# Mutations at a nanobody–methyltransferase interface

The starting design is a nanobody (VHH) that sits against a class I SAM-dependent methyltransferase from Nonomuraea, using its three CDR loops and part of its framework. Every structure and binding outcome here comes from computation rather than experiment.

Target sequence: LALHYVDDLDAVLAACRHCLSPGGRLLITVVHPVITSHEAHQSTEQARTDWVVDDYFHPGTRQRDWLGNTVTWHHRTIEDYVTALARAQFAITALRECPPRPDRFNGDMAALARRQRVPLFLLLAGSRA

Starting nanobody: QVQLQESGGGSVQAGGSLRLSCVASGSIDDILLMDWYRQAPGKQRELVAGIDILGGTVYGDFVKGRFTISRDNAKNTVYLQMDSLKPEDTAVYYCAAGPLTGDGRMVKYWGHGTQVTVSS

The predicted pose of the binder on its target:
Amino acid sequence: LALHYVDDLDAVLAACRHCLSPGGRLLITVVHPVITSHEAHQSTEQARTDWVVDDYFHPGTRQRDWLGNTVTWHHRTIEDYVTALARAQFAITALRECPPRPDRFNGDMAALARRQRVPLFLLLAGSRA
Amino acid sequence: QVQLQESGGGSVQAGGSLRLSCVASGSIDDILLMDWYRQAPGKQRELVAGIDILGGTVYGDFVKGRFTISRDNAKNTVYLQMDSLKPEDTAVYYCAAGPLTGDGRMVKYWGHGTQVTVSS
Repeated sequence: LALHYVDDLDAVLAACRHCLSPGGRLLITVVHPVITSHEAHQSTEQARTDWVVDDYFHPGTRQRDWLGNTVTWHHRTIEDYVTALARAQFAITALRECPPRPDRFNGDMAALARRQRVPLFLLLAGSRA
Repeated sequence: QVQLQESGGGSVQAGGSLRLSCVASGSIDDILLMDWYRQAPGKQRELVAGIDILGGTVYGDFVKGRFTISRDNAKNTVYLQMDSLKPEDTAVYYCAAGPLTGDGRMVKYWGHGTQVTVSS
């Protein structure tokens, strides 16, 4: 599930629980909160050299311009996601911040090195009690 | 559904420059990562350069600083500036698009290609 696009997280998780049998498993993947926290109006300037984390504890929408489109992501902290799963009565079975796998980069060491600097995705797994 | 339209190809003498353009339209989730690939006759298609919504860029080893990928959000366009062109750069250049993924690059859509010919 790509829950960083979802406005009403509790409603979606409740629907997921309703559709699962007891012991049923849920896997969610979101763009990592480190990535979604800062809202910056992008320009045509050169590629960034670092990543800015700001407004981390202020949940809500973030907007970014991309090729004439406005991309809207919902920023939530890691705690926000964990707490939402608990409220929906899922037992959390895994939390992964998904470091890059070197074998997926086909020897492109520069791309791998860039991916090693900040997490890109957060994965959470839960089971219905 | 995504449509990709390349332009800017052509013929140039060795040492010259060309700028390729790719205009993308369609589902935004499928164009968060935009690449240029090339294919010479009898060769495998290879990554030239890529750019993503987070500002990350990649370049093929053979580029060696001669090419630059960039974007213009107002014109919905991704550019490949190619400088110091060599006859070995002769190929069909393809714009490619896909979603943001955790590892590697996943191309879902290809443009029609634009021919680049570099004569000695």

Numbering runs sequentially along each chain and follows no antibody scheme. The binder's CDR1 and framework residues Arg71, Asn73, Asn76 and Val78 gather around the target's Trp66 and Leu67, where a strand leads into a loop. In CDR2, Ile53 rests on target Arg64, Trp66 and Val71, while Leu54 meets target Ile35, Trp51 and Trp73. CDR3 reaches target Arg101, Arg104 and Arg115. Each trial mutates the incumbent, the best design so far, and is compared with it.

## Trial 1: G56E and V58L

In CDR2, Gly56 grazes target Arg114, and Val58 only brushes target Asp108, Ala111 and Arg114. Provided both mutations are present, the binder's hold is predicted to tighten, and the pair is carried forward.

Glu56 forms a salt bridge with target Arg114 and leans on Trp51, while Leu58 reaches target Phe105 and Asp108. Binder Thr57 gains a hydrogen bond to Arg114, although binder Asp29 loses one to target Tyr5. Charge pairing and longer hydrophobic reach may both contribute.

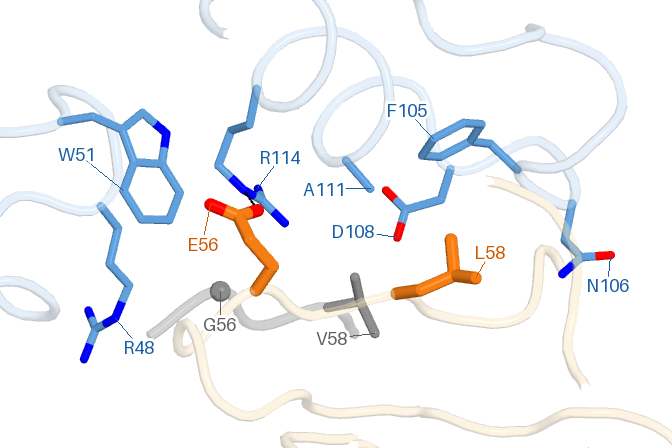
G56E and V58L near target Trp51, Phe105, Asp108 and Arg114, with old side chains gray, new ones orange and target residues blue. Only one of the repeated predictions is pictured each time, with dashes for its possible hydrogen bonds; the description keeps to bonds found in a majority of the models.

## Trial 2: L58I and G104I

Leu58 lies against target Phe105 and Asp108, and Gly104 in CDR3 skims target Arg104. With this pair, predicted binding gets far worse, and the incumbent stays.

The variant cannot be placed reliably, so its contacts are unknown. Isoleucine's branch near the backbone may fit poorly at 58, or CDR3 may need glycine's flexibility.

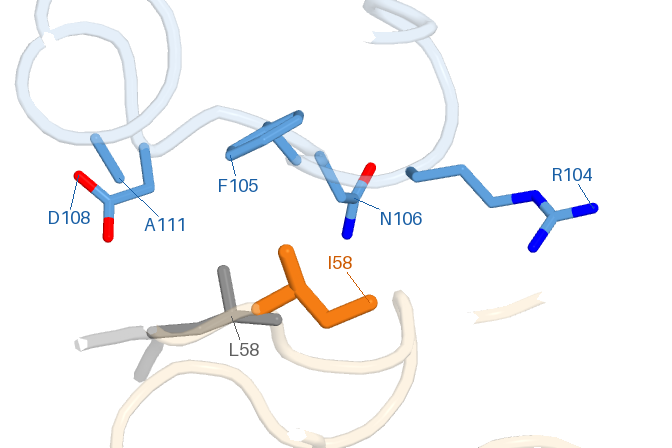
L58I beside target Phe105, Asp108 and Ala111.

## Trial 3: I31H and T101E

Ile31 in CDR1 makes a backbone hydrogen bond to target Trp66, and Thr101 in CDR3 lightly touches target Leu120 and Phe121. Together the mutations are expected to raise affinity, and both are kept.

His31 preserves the backbone bond, and Glu101 remains peripheral, now also near target Arg104. Attraction to that arginine is possible, but the contacts do not clearly explain the gain.

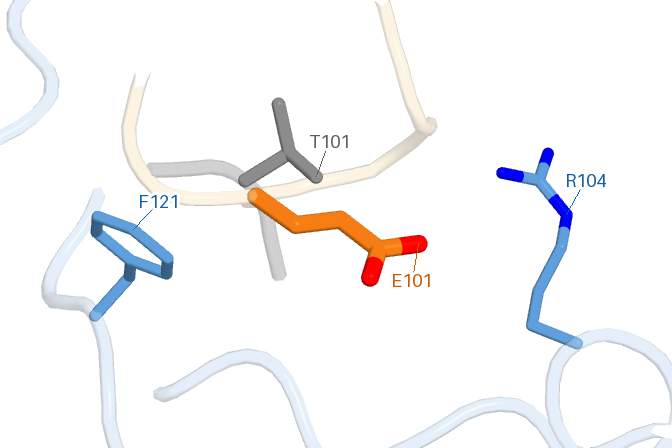
T101E with target Arg104 and Phe121.

## Trial 4: I53V and L100I

Ile53 nestles among target Arg64, Trp66, Val71 and Trp73, while Leu100 in CDR3 meets target Trp73 and Phe121. With both mutations present, the modelled hold loosens sharply, and neither is kept.

No dependable binding geometry emerges. Both exchanges preserve hydrophobicity, which suggests that length or branching matters at one or both sites.

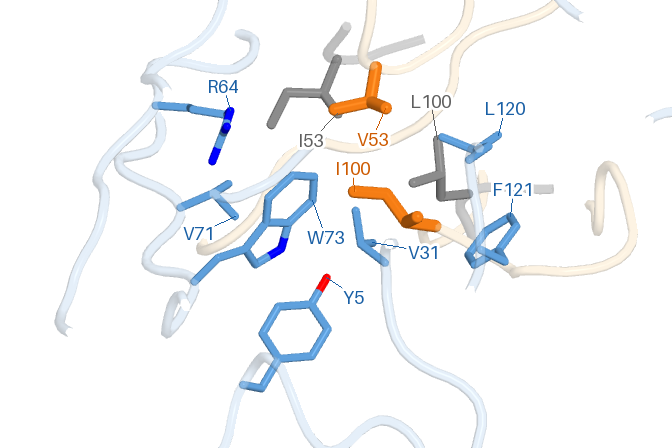
I53V and L100I, laid onto the earlier design's pose, near target Arg64, Val71, Trp73 and Phe121.

## Trial 5: E56G and L58V

In the incumbent, Glu56 forms salt bridges with target Arg48 and Arg114 and also contacts Arg115. Leu58 rests on target Phe105 and Asp108. When both revert to their starting residues, computed binding gets much worse, so the incumbent stands.

The model finds no convincing placement. The loss agrees with the first trial, though it still does not separate the glutamate's charge from the leucine's reach.

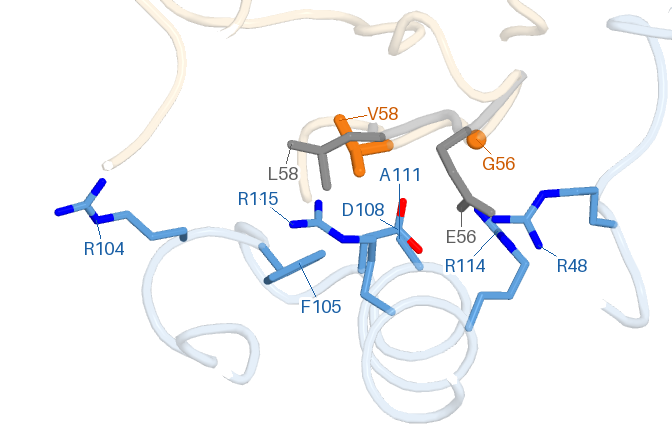
E56G and L58V, superimposed on the earlier pose, with target Arg48, Phe105, Asp108 and Arg114.

## Trial 6: I53G and Y59E

Ile53 covers the target's strand surface around Trp66, and Tyr59 bonds through its backbone to target Asp108. These mutations are expected to lower affinity greatly and are dropped.

Gly53 retains only faint contact with target Arg64 and Trp66, whereas Glu59 keeps the backbone bond. Lost packing at 53 is a likely cause, though a new negative charge near Asp108 could add to it.

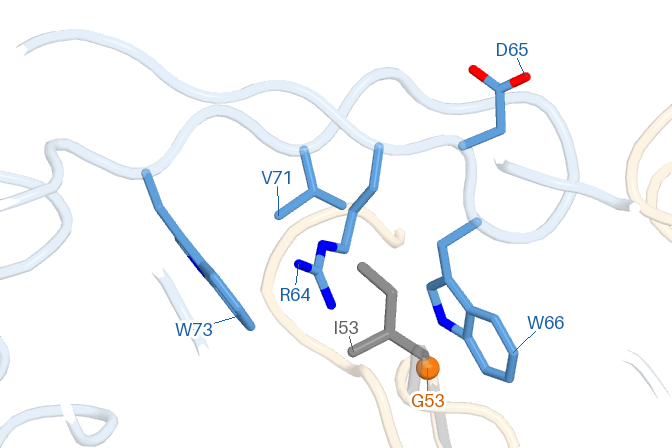
I53G among target Arg64, Trp66, Val71 and Trp73.

## Trial 7: D29R and D52E

Asp29 in CDR1 sits at the fringe of target Tyr5, Asn69 and Val71, and Asp52 in CDR2 grazes target Trp66. With both mutations in place, the predicted hold stays about the same, and the incumbent is retained.

Arg29 settles against target Asn69 and Val71, while Glu52 remains marginal. Charge reversal at 29 appears tolerated in this pairing, but the added contact brings no evident net benefit.

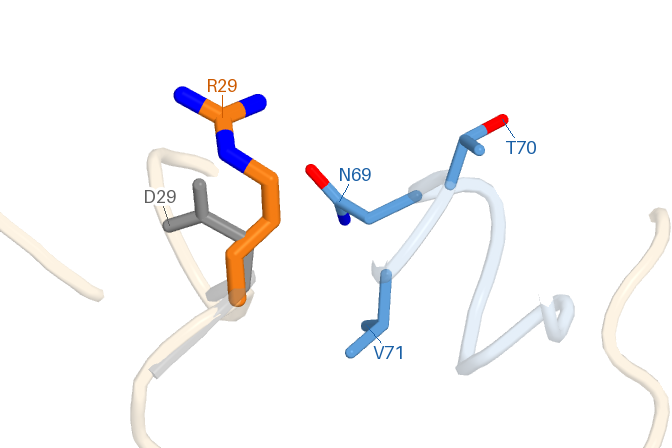
D29R beside target Asn69, Thr70 and Val71.

## Trial 8: I28L and D52I

Ile28 in CDR1 leans on target loop residues Leu67 and Asn69, while Asp52 has little contact with target Trp66. Here, modelled binding gets far worse, and the pair is discarded.

The variant's position is too uncertain to assign contacts. The target loop may prefer isoleucine's shape at 28, or an acidic residue at 52 may help support CDR2.

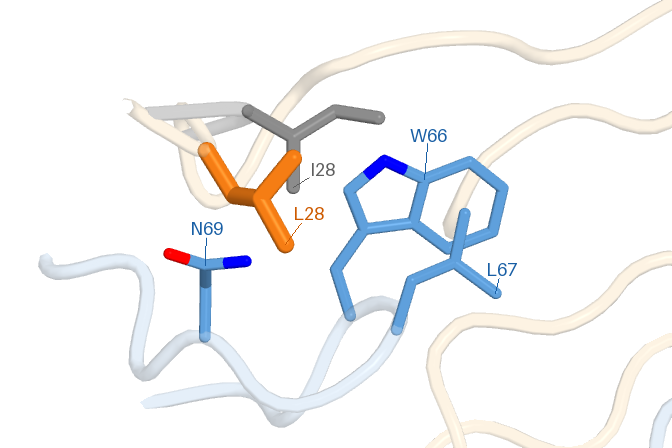
I28L, laid onto the earlier pose, near target Trp66, Leu67 and Asn69.

## Trial 9: I53V and T57R

Ile53 contacts target Arg64, Trp66, Val71 and Trp73, and Thr57 hydrogen-bonds to target Arg114 through both backbone and side chain. The mutations are expected to reduce affinity steeply and are not kept.

No reliable complex is obtained. Valine offers less packing surface, and Arg57 would replace a bonding hydroxyl with a positive charge beside Arg114. Either could account for the loss.

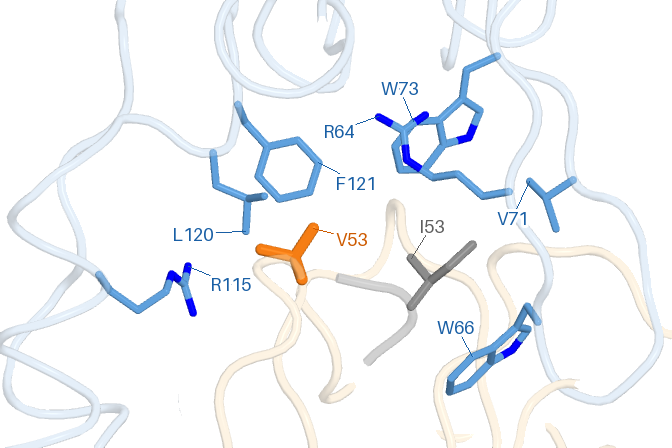
I53V, overlaid on the earlier pose, with target Arg64, Trp66, Val71 and Trp73.

## Trial 10: D29L and L33Y

In CDR1, Asp29 skirts target Tyr5, Asn69 and Val71, and Leu33 brushes target Trp66. Provided both mutations are present, the hold is predicted to loosen, so the incumbent remains.

Leu29 gains contact with target Tyr5, and Tyr33 stays peripheral. In CDR2, however, Leu54 loses target Ile35 and Glu56 loses its salt bridge to target Arg114. These more distant losses may outweigh the local gain.

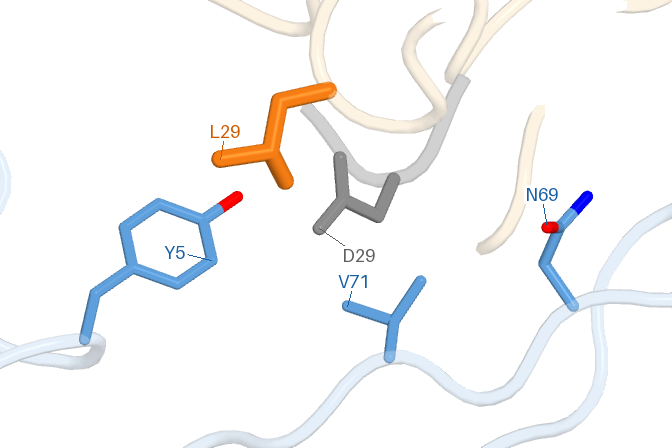
D29L near target Tyr5, Asn69 and Val71.

## Trial 11: I28H and L100I

Ile28 rests on target Leu67 and Asn69, and Leu100 on target Trp73 and Phe121. For this combination, computed binding gets much worse, and neither mutation is adopted.

There is no trustworthy structure to inspect. Polar histidine may suit Leu67 poorly, and isoleucine may fit the aromatic rings less well. L100I again has a partner mutation, so its own cost is unresolved.

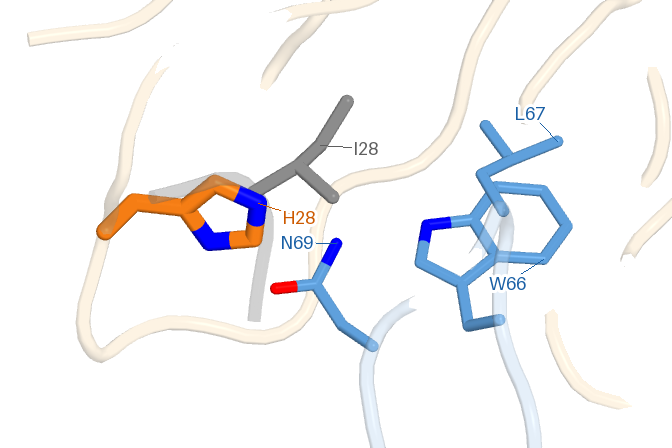
I28H, placed on the earlier pose, beside target Trp66, Leu67 and Asn69.

## Trial 12: L32V and G102Y

Leu32 in CDR1 contacts target Trp66, Val71 and Trp73, while Gly102 in CDR3 only skims target Phe121. These mutations are expected to raise affinity, and the variant becomes the incumbent.

Val32 keeps Trp66 and Val71 but gives up Trp73. Tyr102 lies against target Cys98 and Phe121, and binder Asp30 gains contact with target Tyr5. The aromatic ring plausibly covers surface that glycine leaves open, although the smaller valine may also help.

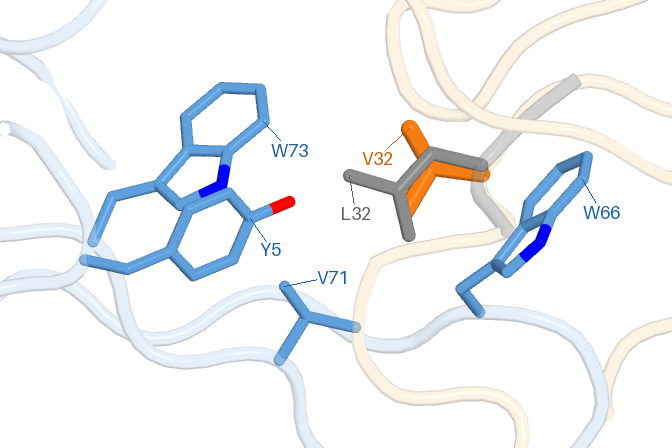
L32V with target Tyr5, Trp66, Val71 and Trp73.

## Trial 13: D29F and L58N

Asp29 lightly touches target Tyr5 and Val71, while Leu58 sits against target Phe105 and Asp108. With both mutations present, the predicted hold weakens greatly, and the incumbent stays.

Phe29 remains marginal. Asn58 leaves leucine's partners and merely grazes target Ala111 and Arg114, and binder Thr57 loses its side-chain bond to Arg114. Disruption of this CDR2 patch probably outweighs a new contact between binder Asp103 and target Arg104.

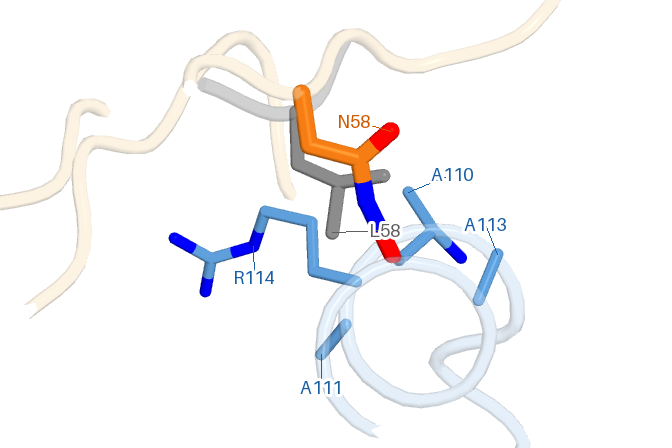
L58N, with the old binder laid onto the new pose, near target Ala111 and Arg114.

## Trial 14: G26N and L54W

Gly26 in CDR1 brushes target Asn69, and Leu54 fits among target Ile35, Trp51 and Trp73. When it comes to this pair, modelled binding gets far worse, and both are dropped.

Asn26 stays peripheral. Trp54 adds target Val31 and Arg64 but loses Trp73. Binder Tyr102 gains target Thr29, yet binder Ile28, Val32 and Ile53 lose target Asn69, Trp66 and Trp73, respectively. The bulky indole may displace its neighbours, or replacing glycine may strain CDR1.

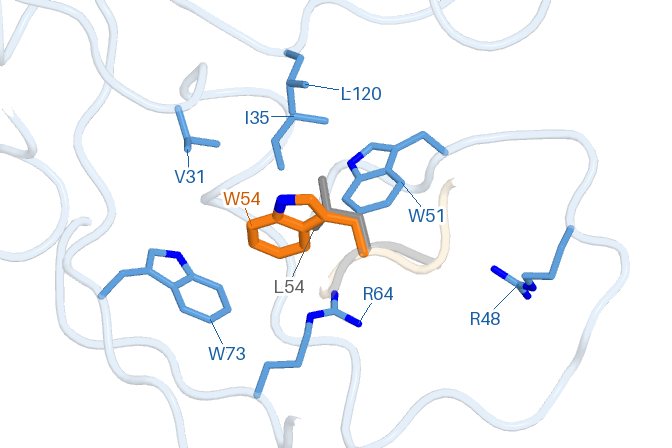
L54W among target Val31, Ile35, Trp51, Arg64 and Trp73.

## Trial 15: I53N and E101M

Ile53 spans target Arg64, Trp66, Val71 and Trp73, while Glu101 just reaches target Phe121. The mutations are expected to lower affinity and are not retained.

Asn53 keeps the tryptophan contacts but loses Arg64 and Val71, and Met101 remains marginal. Asparagine seems to replace only part of isoleucine's packing, and removing the charge at 101 may also carry a cost.

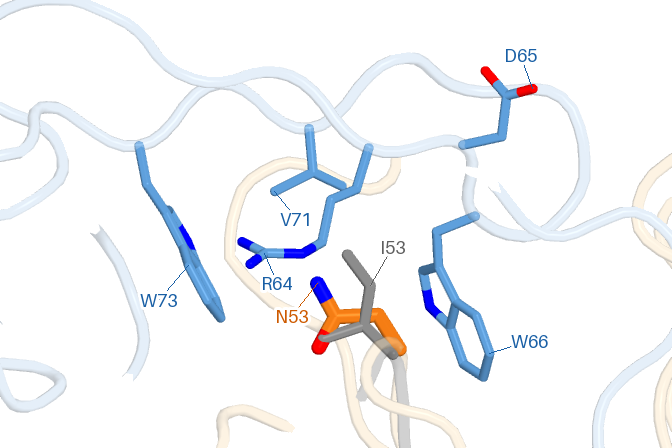
I53N beside target Arg64, Trp66, Val71 and Trp73.

## Trial 16: G26T and L100M

Gly26 grazes target Asn69, and Leu100 rests on target Phe121. With both mutations in place, the computed hold loosens markedly, and the incumbent stands.

The binder has no well-defined placement, so contacts cannot explain the result. Threonine may restrict the CDR1 backbone, or flexible methionine may fit Phe121 less well.

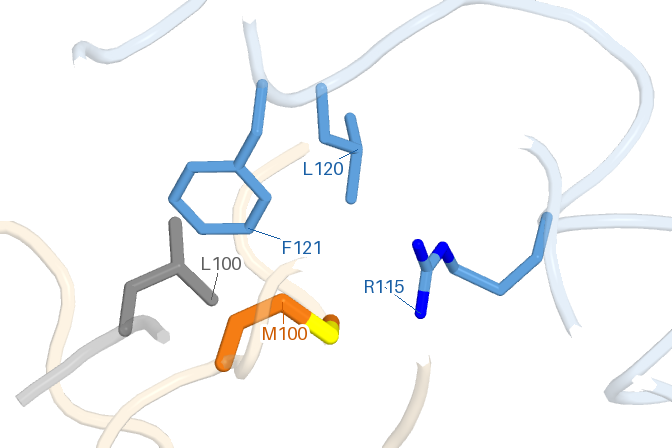
L100M near target Arg115, Leu120 and Phe121.

## The design with I31H, L32V, G56E, V58L, T101E and G102Y

The best design is the trial 12 variant, which also carries the mutations from trials 1 and 3. It is predicted to bind far better than the start, with a confidently modelled interface.

Final nanobody: QVQLQESGGGSVQAGGSLRLSCVASGSIDDHVLMDWYRQAPGKQRELVAGIDILGETLYGDFVKGRFTISRDNAKNTVYLQMDSLKPEDTAVYYCAAGPLEYDGRMVKYWGHGTQVTVSS

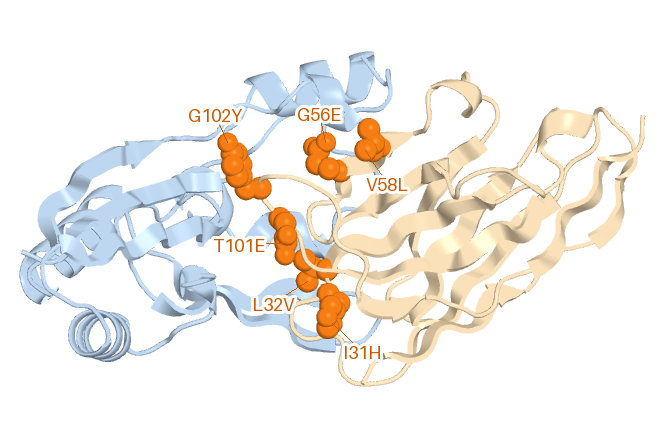
The whole final complex, with the target pale blue, the binder pale orange and side chains that differ from the start as orange spheres.

The predictions favor a close hydrophobic fit on the target's Trp66, Val71 and Trp73 surface, supplied by binder Val32, Ile53 and Leu54. Binder Ile28, Met34, the backbone of His31 and framework Arg71, Asn73, Asn76 and Val78 hold the stretch from target Trp66 to Asn69, although Met34 and the framework are untested.

Along the rest of CDR2, they favor an acidic residue at 56 and a hydrogen-bonding threonine at 57 facing target Arg114, with leucine at 58 reaching target Phe105. In CDR3, they favor leucine at 100 and an aromatic ring at 102 against target Phe121.

The predictions argue against shorter or polar residues at 53, more bulk at 54, positive charge at 57, a hydrophobic residue at 52, and replacing Gly26 or Gly104. Even conservative exchanges at 28, 58 and 100 accompany large predicted losses, while extra contact at 29 brings no evident gain. Because every trial changes two residues, these preferences for individual positions remain inferences.